Interviewer: The target is a DUF3768 domain-containing protein from Caulobacter.

Target sequence: MTNKSLFASDGERTVETARLNDLARTAPKTVNATWLATSGVAALIAEAADGADRGVELIARLAGFTDFDEGNDPYGERDFGAFDLWGEQLFWKIDYYHPDRDEHSPVKWSTELTRRVLTIMLASEY

Starting minibinder: MLTKEEFVALVWARNDEKIAAGEIDPDAYRNREDPEVVREVMVEHGGFFEFADPEELLEVFRALRR

Predicted complex (target, then binder):
Amino acid sequence: MTNKSLFASDGERTVETARLNDLARTAPKTVNATWLATSGVAALIAEAADGADRGVELIARLAGFTDFDEGNDPYGERDFGAFDLWGEQLFWKIDYYHPDRDEHSPVKWSTELTRRVLTIMLASEY
Amino acid sequence: MLTKEEFVALVWARNDEKIAAGEIDPDAYRNREDPEVVREVMVEHGGFFEFADPEELLEVFRALRR
């Protein structure tokens, strides 16, 4: 990342944060992101005769998620969403941590200073 | 933190244990694990799978099939 990230305006930081968060859903390895799936989500996937089929569906739904508006994404960071799948409401959210410590990172717009954790859960687990 | 291999082994062992105890019908699991067994093993071991690559999610569920 260039020196630009140190001097970015709030608007530029938000745009970059949202871009990185889209990549956390579509290409997590490119943006220092990992996914966490909860026990409830794992159980739903296991309900299928072939759980890999449900895994494919989940991956596709997260990659294709675009349902953002002022009500659910008031700061434009695209870091939380909800969708229906398999007869359940699922939530996903992104949290930001320092790469070397289990501490919150405020530098959301930097993959060098922040690791992203995308957690997928049932609405009932939120 | 559980590896993929540890998770699969624990699920299989728990599923077998429940079959032996008469809690699960052995014929119901021709091609999958009991979802409640999957939930139980995860809850007992931290409650999350962590994936650096979404393909790993698919690998876990493929590996559960015996």

Designer: Every effect described here rests on a computed assessment of a predicted structure, so neither structures nor outcomes are measured.

Interviewer: What does V38E do in the binder's second helix?

Designer: It is expected to reduce affinity sharply. Val38 rests against the target's Ala42 and Ala46, and with glutamate the binder has no reliable placement. A charge is probably hard to bury against these small, nonpolar side chains.

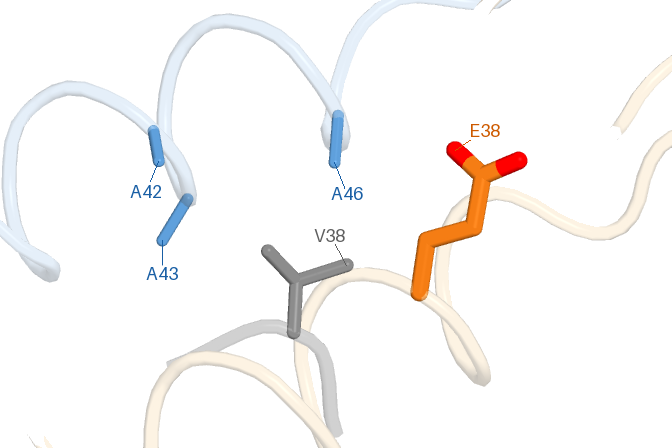
V38E near target Ala42, Ala43 and Ala46, with the old side chain gray, the new one orange and target residues blue. Throughout, dashed lines are the polar contacts of just the one model drawn; some don't hold up in repeat predictions, and the text doesn't count them.

Interviewer: And E50S, in the binder's strand?

Designer: Predicted affinity is about the same. Glu50 lies against target Leu36, whereas serine only grazes Thr34, Trp35 and Leu36, and binder Leu57 gains contact with target Gly55. The long side chain seems dispensable, but without an advantage for serine, the working design keeps glutamate.

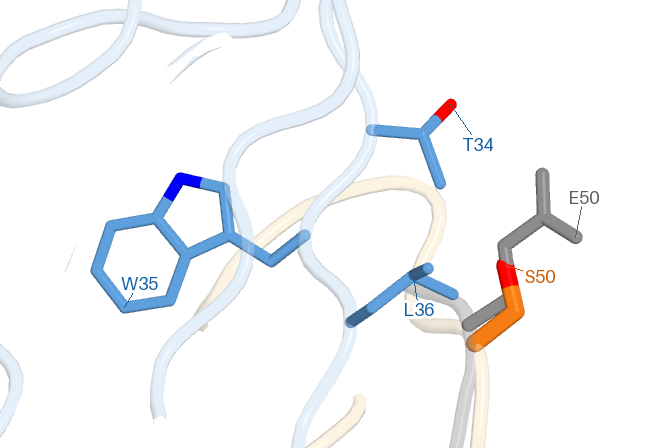
E50S beside target Thr34, Trp35 and Leu36.

Interviewer: How does F61L fare in the third helix?

Designer: This variant is expected to be a much weaker binder. Phe61 covers the target's Ala42, Ile45, Ala46 and Gly51, and leucine leaves the binding arrangement uncertain. Hydrophobicity alone appears insufficient on a patch that may need a broad ring.

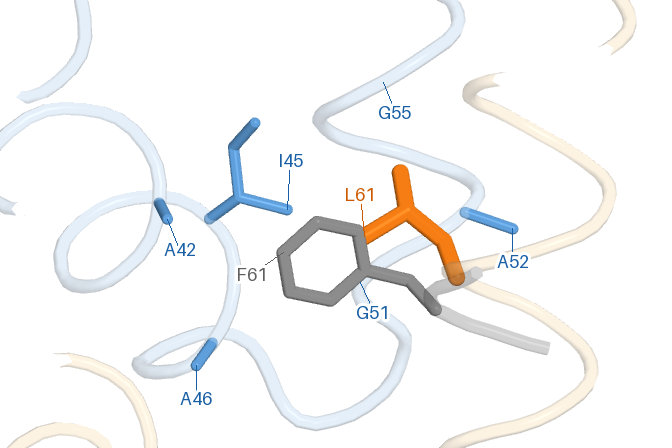
F61L with target Ala42, Ile45, Ala46 and Gly51.

Interviewer: What about L57S, a turn earlier?

Designer: It is computed to be strongly unfavorable. Leu57 meets target Ile45, and no dependable complex emerges with serine. A small polar group presumably leaves that hydrophobic surface poorly covered.

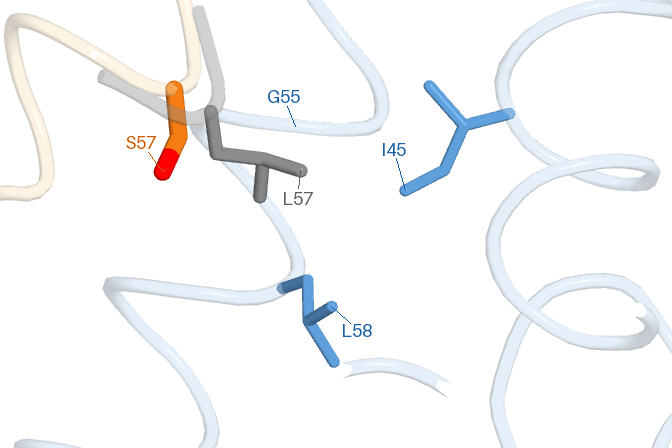
L57S near target Ile45, Gly55 and Leu58.

Interviewer: Back in the strand, what comes of E50W?

Designer: It is expected to reduce affinity. Tryptophan reaches beyond target Leu36 to Thr34 and Val117, while binder Phe48 loses contact with target Thr119. Since serine is tolerated here, the added bulk may be disturbing how the strand sits.

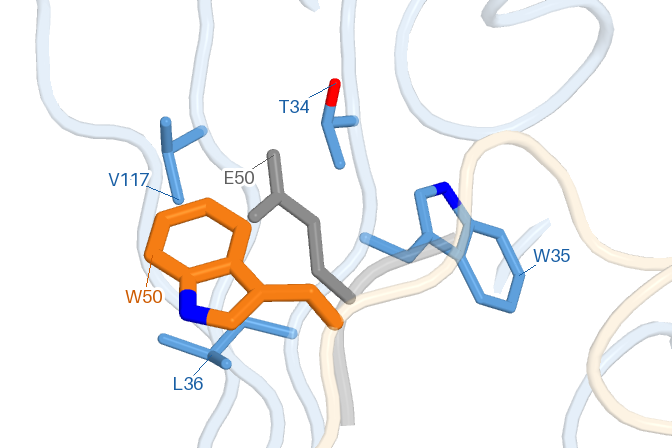
E50W alongside target Thr34, Leu36 and Val117.

Interviewer: How does F61W compare with the working design?

Designer: It is expected to be a weaker binder. Tryptophan retains the target's Ala42, Ile45 and Gly51 but loses Ala46, while binder Leu57 picks up target Gly55. The penalty is smaller than leucine's, suggesting that an aromatic ring helps and phenylalanine's shape fits better.

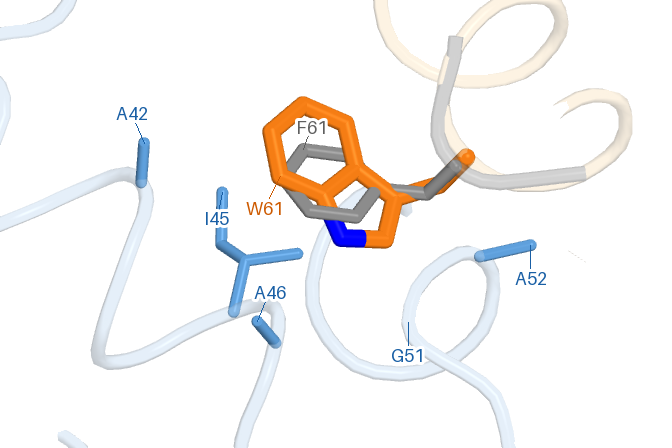
F61W among target Ala42, Ile45, Ala46 and Gly51.

Interviewer: What happens with R32V, in the loop before the second helix?

Designer: The replacement is computed to be roughly neutral. Arg32 donates a hydrogen bond to the backbone of target Glu47, and valine makes no lasting contact. That bond apparently contributes little, perhaps because water can substitute. Arginine stays.

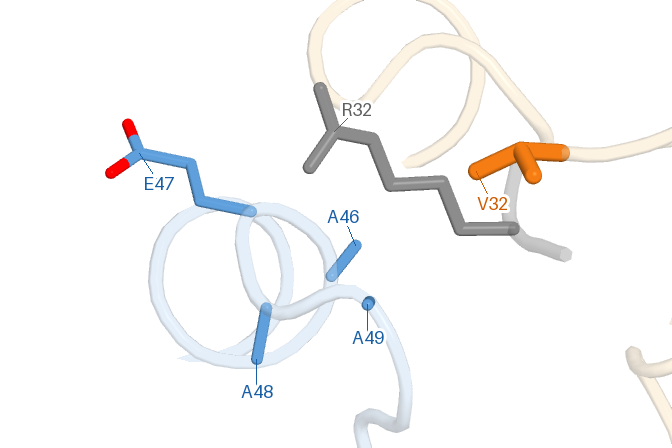
R32V near target Ala46, Glu47, Ala48 and Ala49.

Interviewer: And F51W, in the strand?

Designer: Affinity is expected to fall steeply. Phe51 pairs its backbone with target Trp35 and also nestles against that residue. The variant cannot be placed with confidence, possibly because the larger ring has no room while the strands are paired.

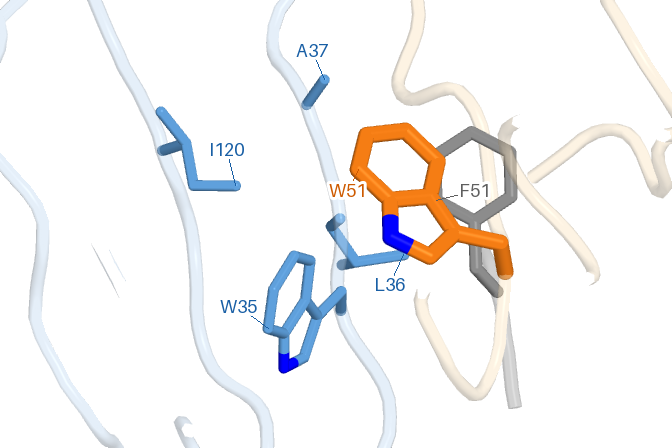
F51W with target Trp35, Leu36, Ala37 and Ile120.

Interviewer: What does the loop replacement N31L do?

Designer: It leaves predicted affinity essentially unchanged. Asparagine and leucine both merely brush target Ala49, so the position is probably too peripheral to reward hydrophobicity. The working design retains Asn31.

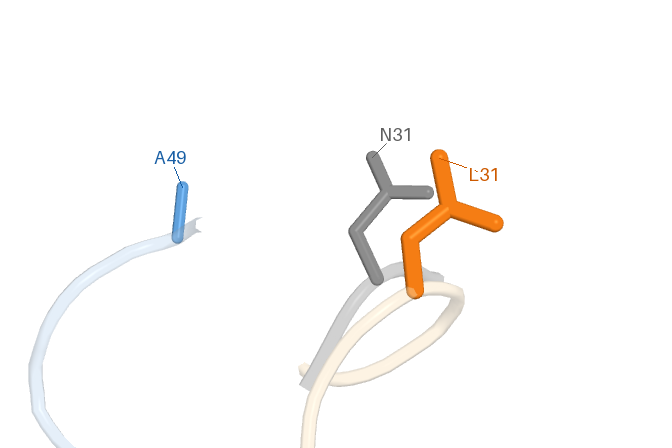
N31L beside target Ala49.

Interviewer: Next door, how about R32P?

Designer: That is computed to be unfavorable. Proline trades the hydrogen bond to target Glu47 for contact with Ala48 and Ala49. Elsewhere, binder Phe61 loses target Gly51, and binder Leu57 gains target Gly55. Valine drops the same bond without penalty, so proline's constrained backbone is the likelier cause.

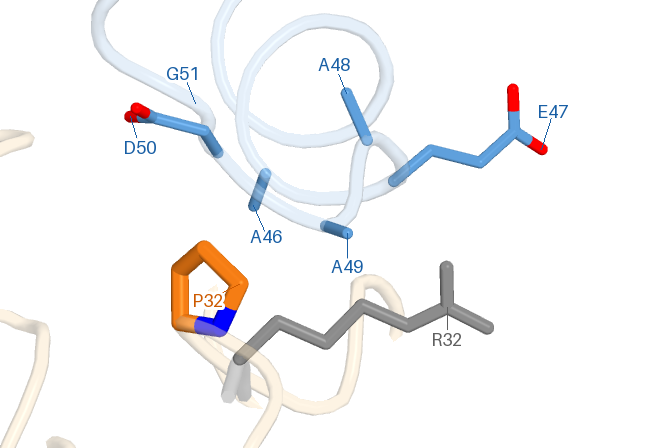
R32P near target Glu47, Ala48, Ala49 and Gly51.

Interviewer: What is the outcome for F61N?

Designer: A far weaker binder is expected. In place of the ring's broad packing, asparagine just skims the target's Ile45 and Asp53. Binder Arg32 also loses its bond to target Glu47, and binder Arg65 its salt bridge to target Asp50. This again suggests that a large aromatic side chain anchors the region.

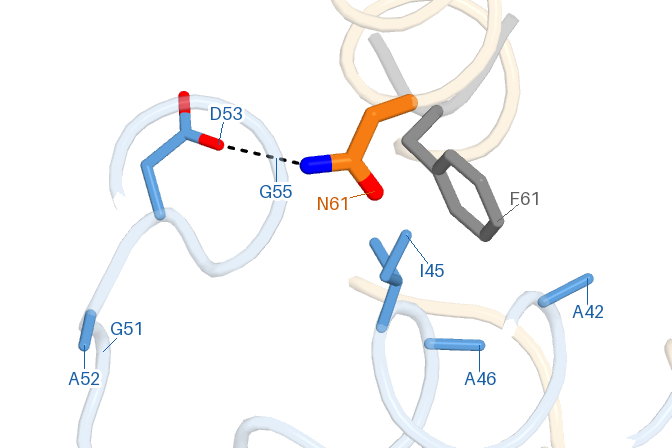
F61N with target Ala42, Ile45, Ala46 and Asp53.

Interviewer: And V38W?

Designer: It is computed to be highly unfavorable. Valine's fit against target Ala42 and Ala46 gives way to an unresolved binding mode. Taken with glutamate, this points to a tight space suited to something both compact and nonpolar.

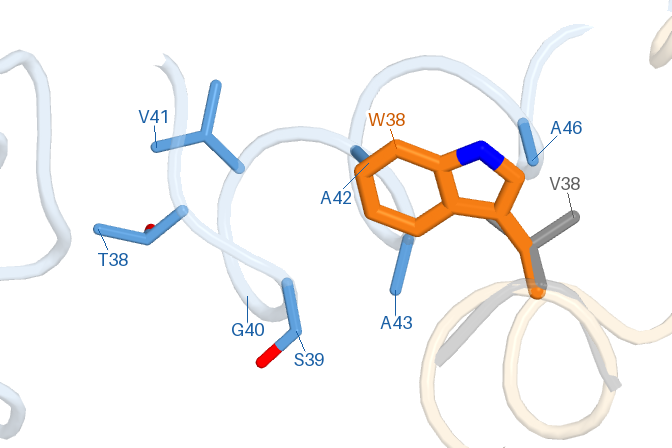
V38W laid onto the working design's pose, near target Ser39, Ala42 and Ala46.

Interviewer: What about G47Y, just before the strand?

Designer: It is expected to reduce affinity greatly. Gly47 forms a backbone hydrogen bond with target Ser39, and the tyrosine variant finds no convincing position on the target. The contacts alone don't explain this, but the loop may need backbone angles that only glycine adopts easily.

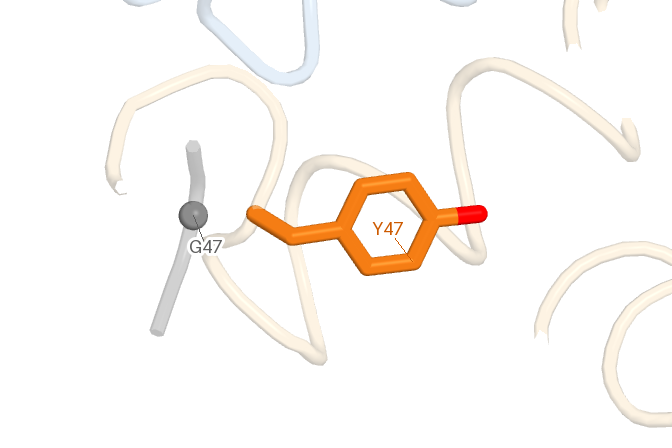
G47Y laid onto the working design's pose, with no target residue close enough to draw.

Interviewer: How does F48T fare in the strand?

Designer: It is expected to enhance affinity, and it enters the working design. Phe48 contacts the target's Leu36, Thr38 and Thr119, whereas threonine lies along Leu36, Ala37 and Thr38. Binder Leu57 also gains target Trp35. Threonine's beta-branched shape favors extended backbones, which may help the strands pair.

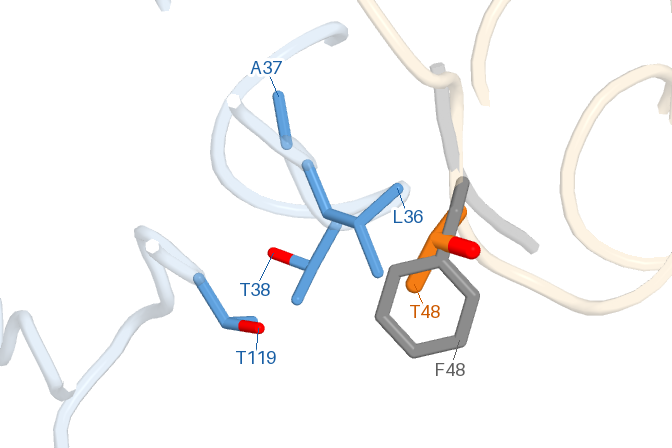
F48T alongside target Leu36, Ala37, Thr38 and Thr119.

Interviewer: With Thr48 in place, what does V43D do in the second helix?

Designer: It is computed to be favorable and is carried forward. Valine hardly reaches target Ser39, but aspartate forms a hydrogen bond with it. Giving the serine a polar partner plausibly outweighs the contact lost between binder Val38 and target Ala46.

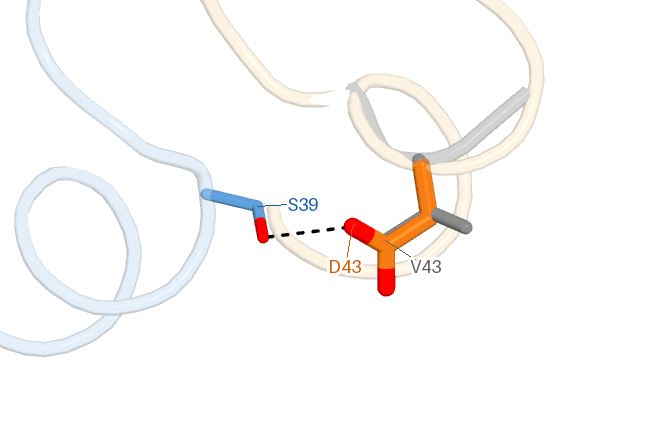
V43D beside target Ser39.

Interviewer: And D53T, in the binder's loop after the strand?

Designer: No appreciable change in affinity is expected. Threonine still leans on target Lys29 but lacks aspartate's salt bridge to it. Surface charge pairs often add little because water competes for them, which may apply here. The binder keeps Asp53.

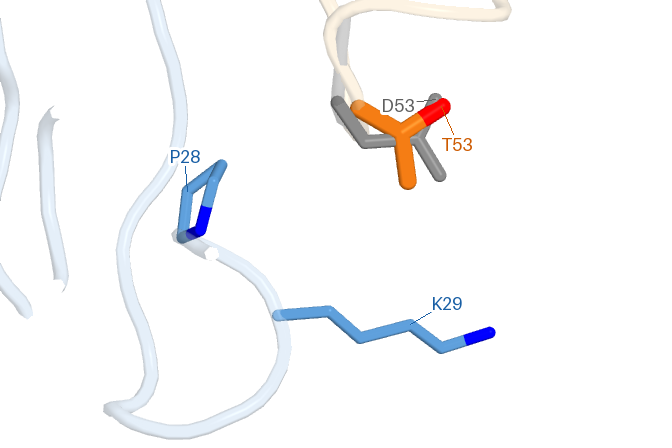
D53T near target Pro28 and Lys29.

Interviewer: What about E33P, in the loop before the second helix?

Designer: This variant is expected to be a stronger binder and becomes the working design. Both glutamate and proline scarcely meet target Ala46, so direct contact doesn't explain it. However, binder Arg32 now rests on target Ala49, and binder Val38 regains target Ala46. Proline may hold the loop in a shape that seats these residues better.

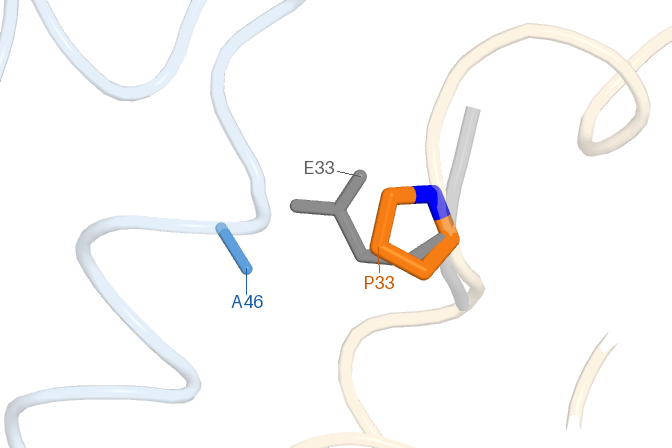
E33P beside target Ala46.

Interviewer: Which design is best overall?

Designer: The one combining F48T, V43D and E33P. It is expected to be a much stronger binder than the start, and its interface is predicted with confidence.

Final sequence: MLTKEEFVALVWARNDEKIAAGEIDPDAYRNRPDPEVVREVMDEHGGTFEFADPEELLEVFRALRR

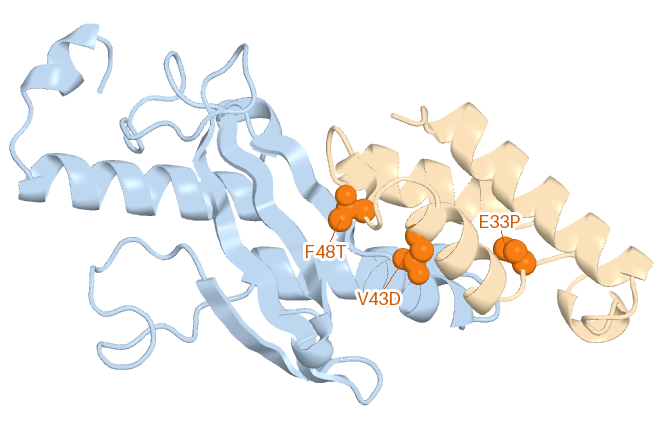
The whole final complex, with the target pale blue, the binder pale orange and side chains that differ from the start as orange spheres.

Interviewer: What does this target want from a binder?

Designer: The predictions favor closely fitted nonpolar side chains against the target's helices: compact Val38 at its Ala42 and Ala46, aromatic Phe61 over its Ala42, Ile45 and Gly51, and hydrophobic Leu57 nearby in the binder. Binder Pro35, Met42, Pro54 and Leu58 extend that surface, though no variant tests them.

They also favor backbone pairing, from binder Gly47, Phe49 and Phe51 to target Ser39, Ala37 and Trp35, respectively. The preferred binder keeps glycine at 47 and phenylalanine at 51, with threonine at 48, aspartate at 43 to bond with target Ser39, and proline at 33. The charges on binder Arg32, Glu50 and Asp53 each appear optional.

In the binder, the predictions argue against charge or bulk at 38, small polar residues at 57 or 61, leucine at 61, tryptophan at 50, 51 or 61, tyrosine at 47 and proline at 32.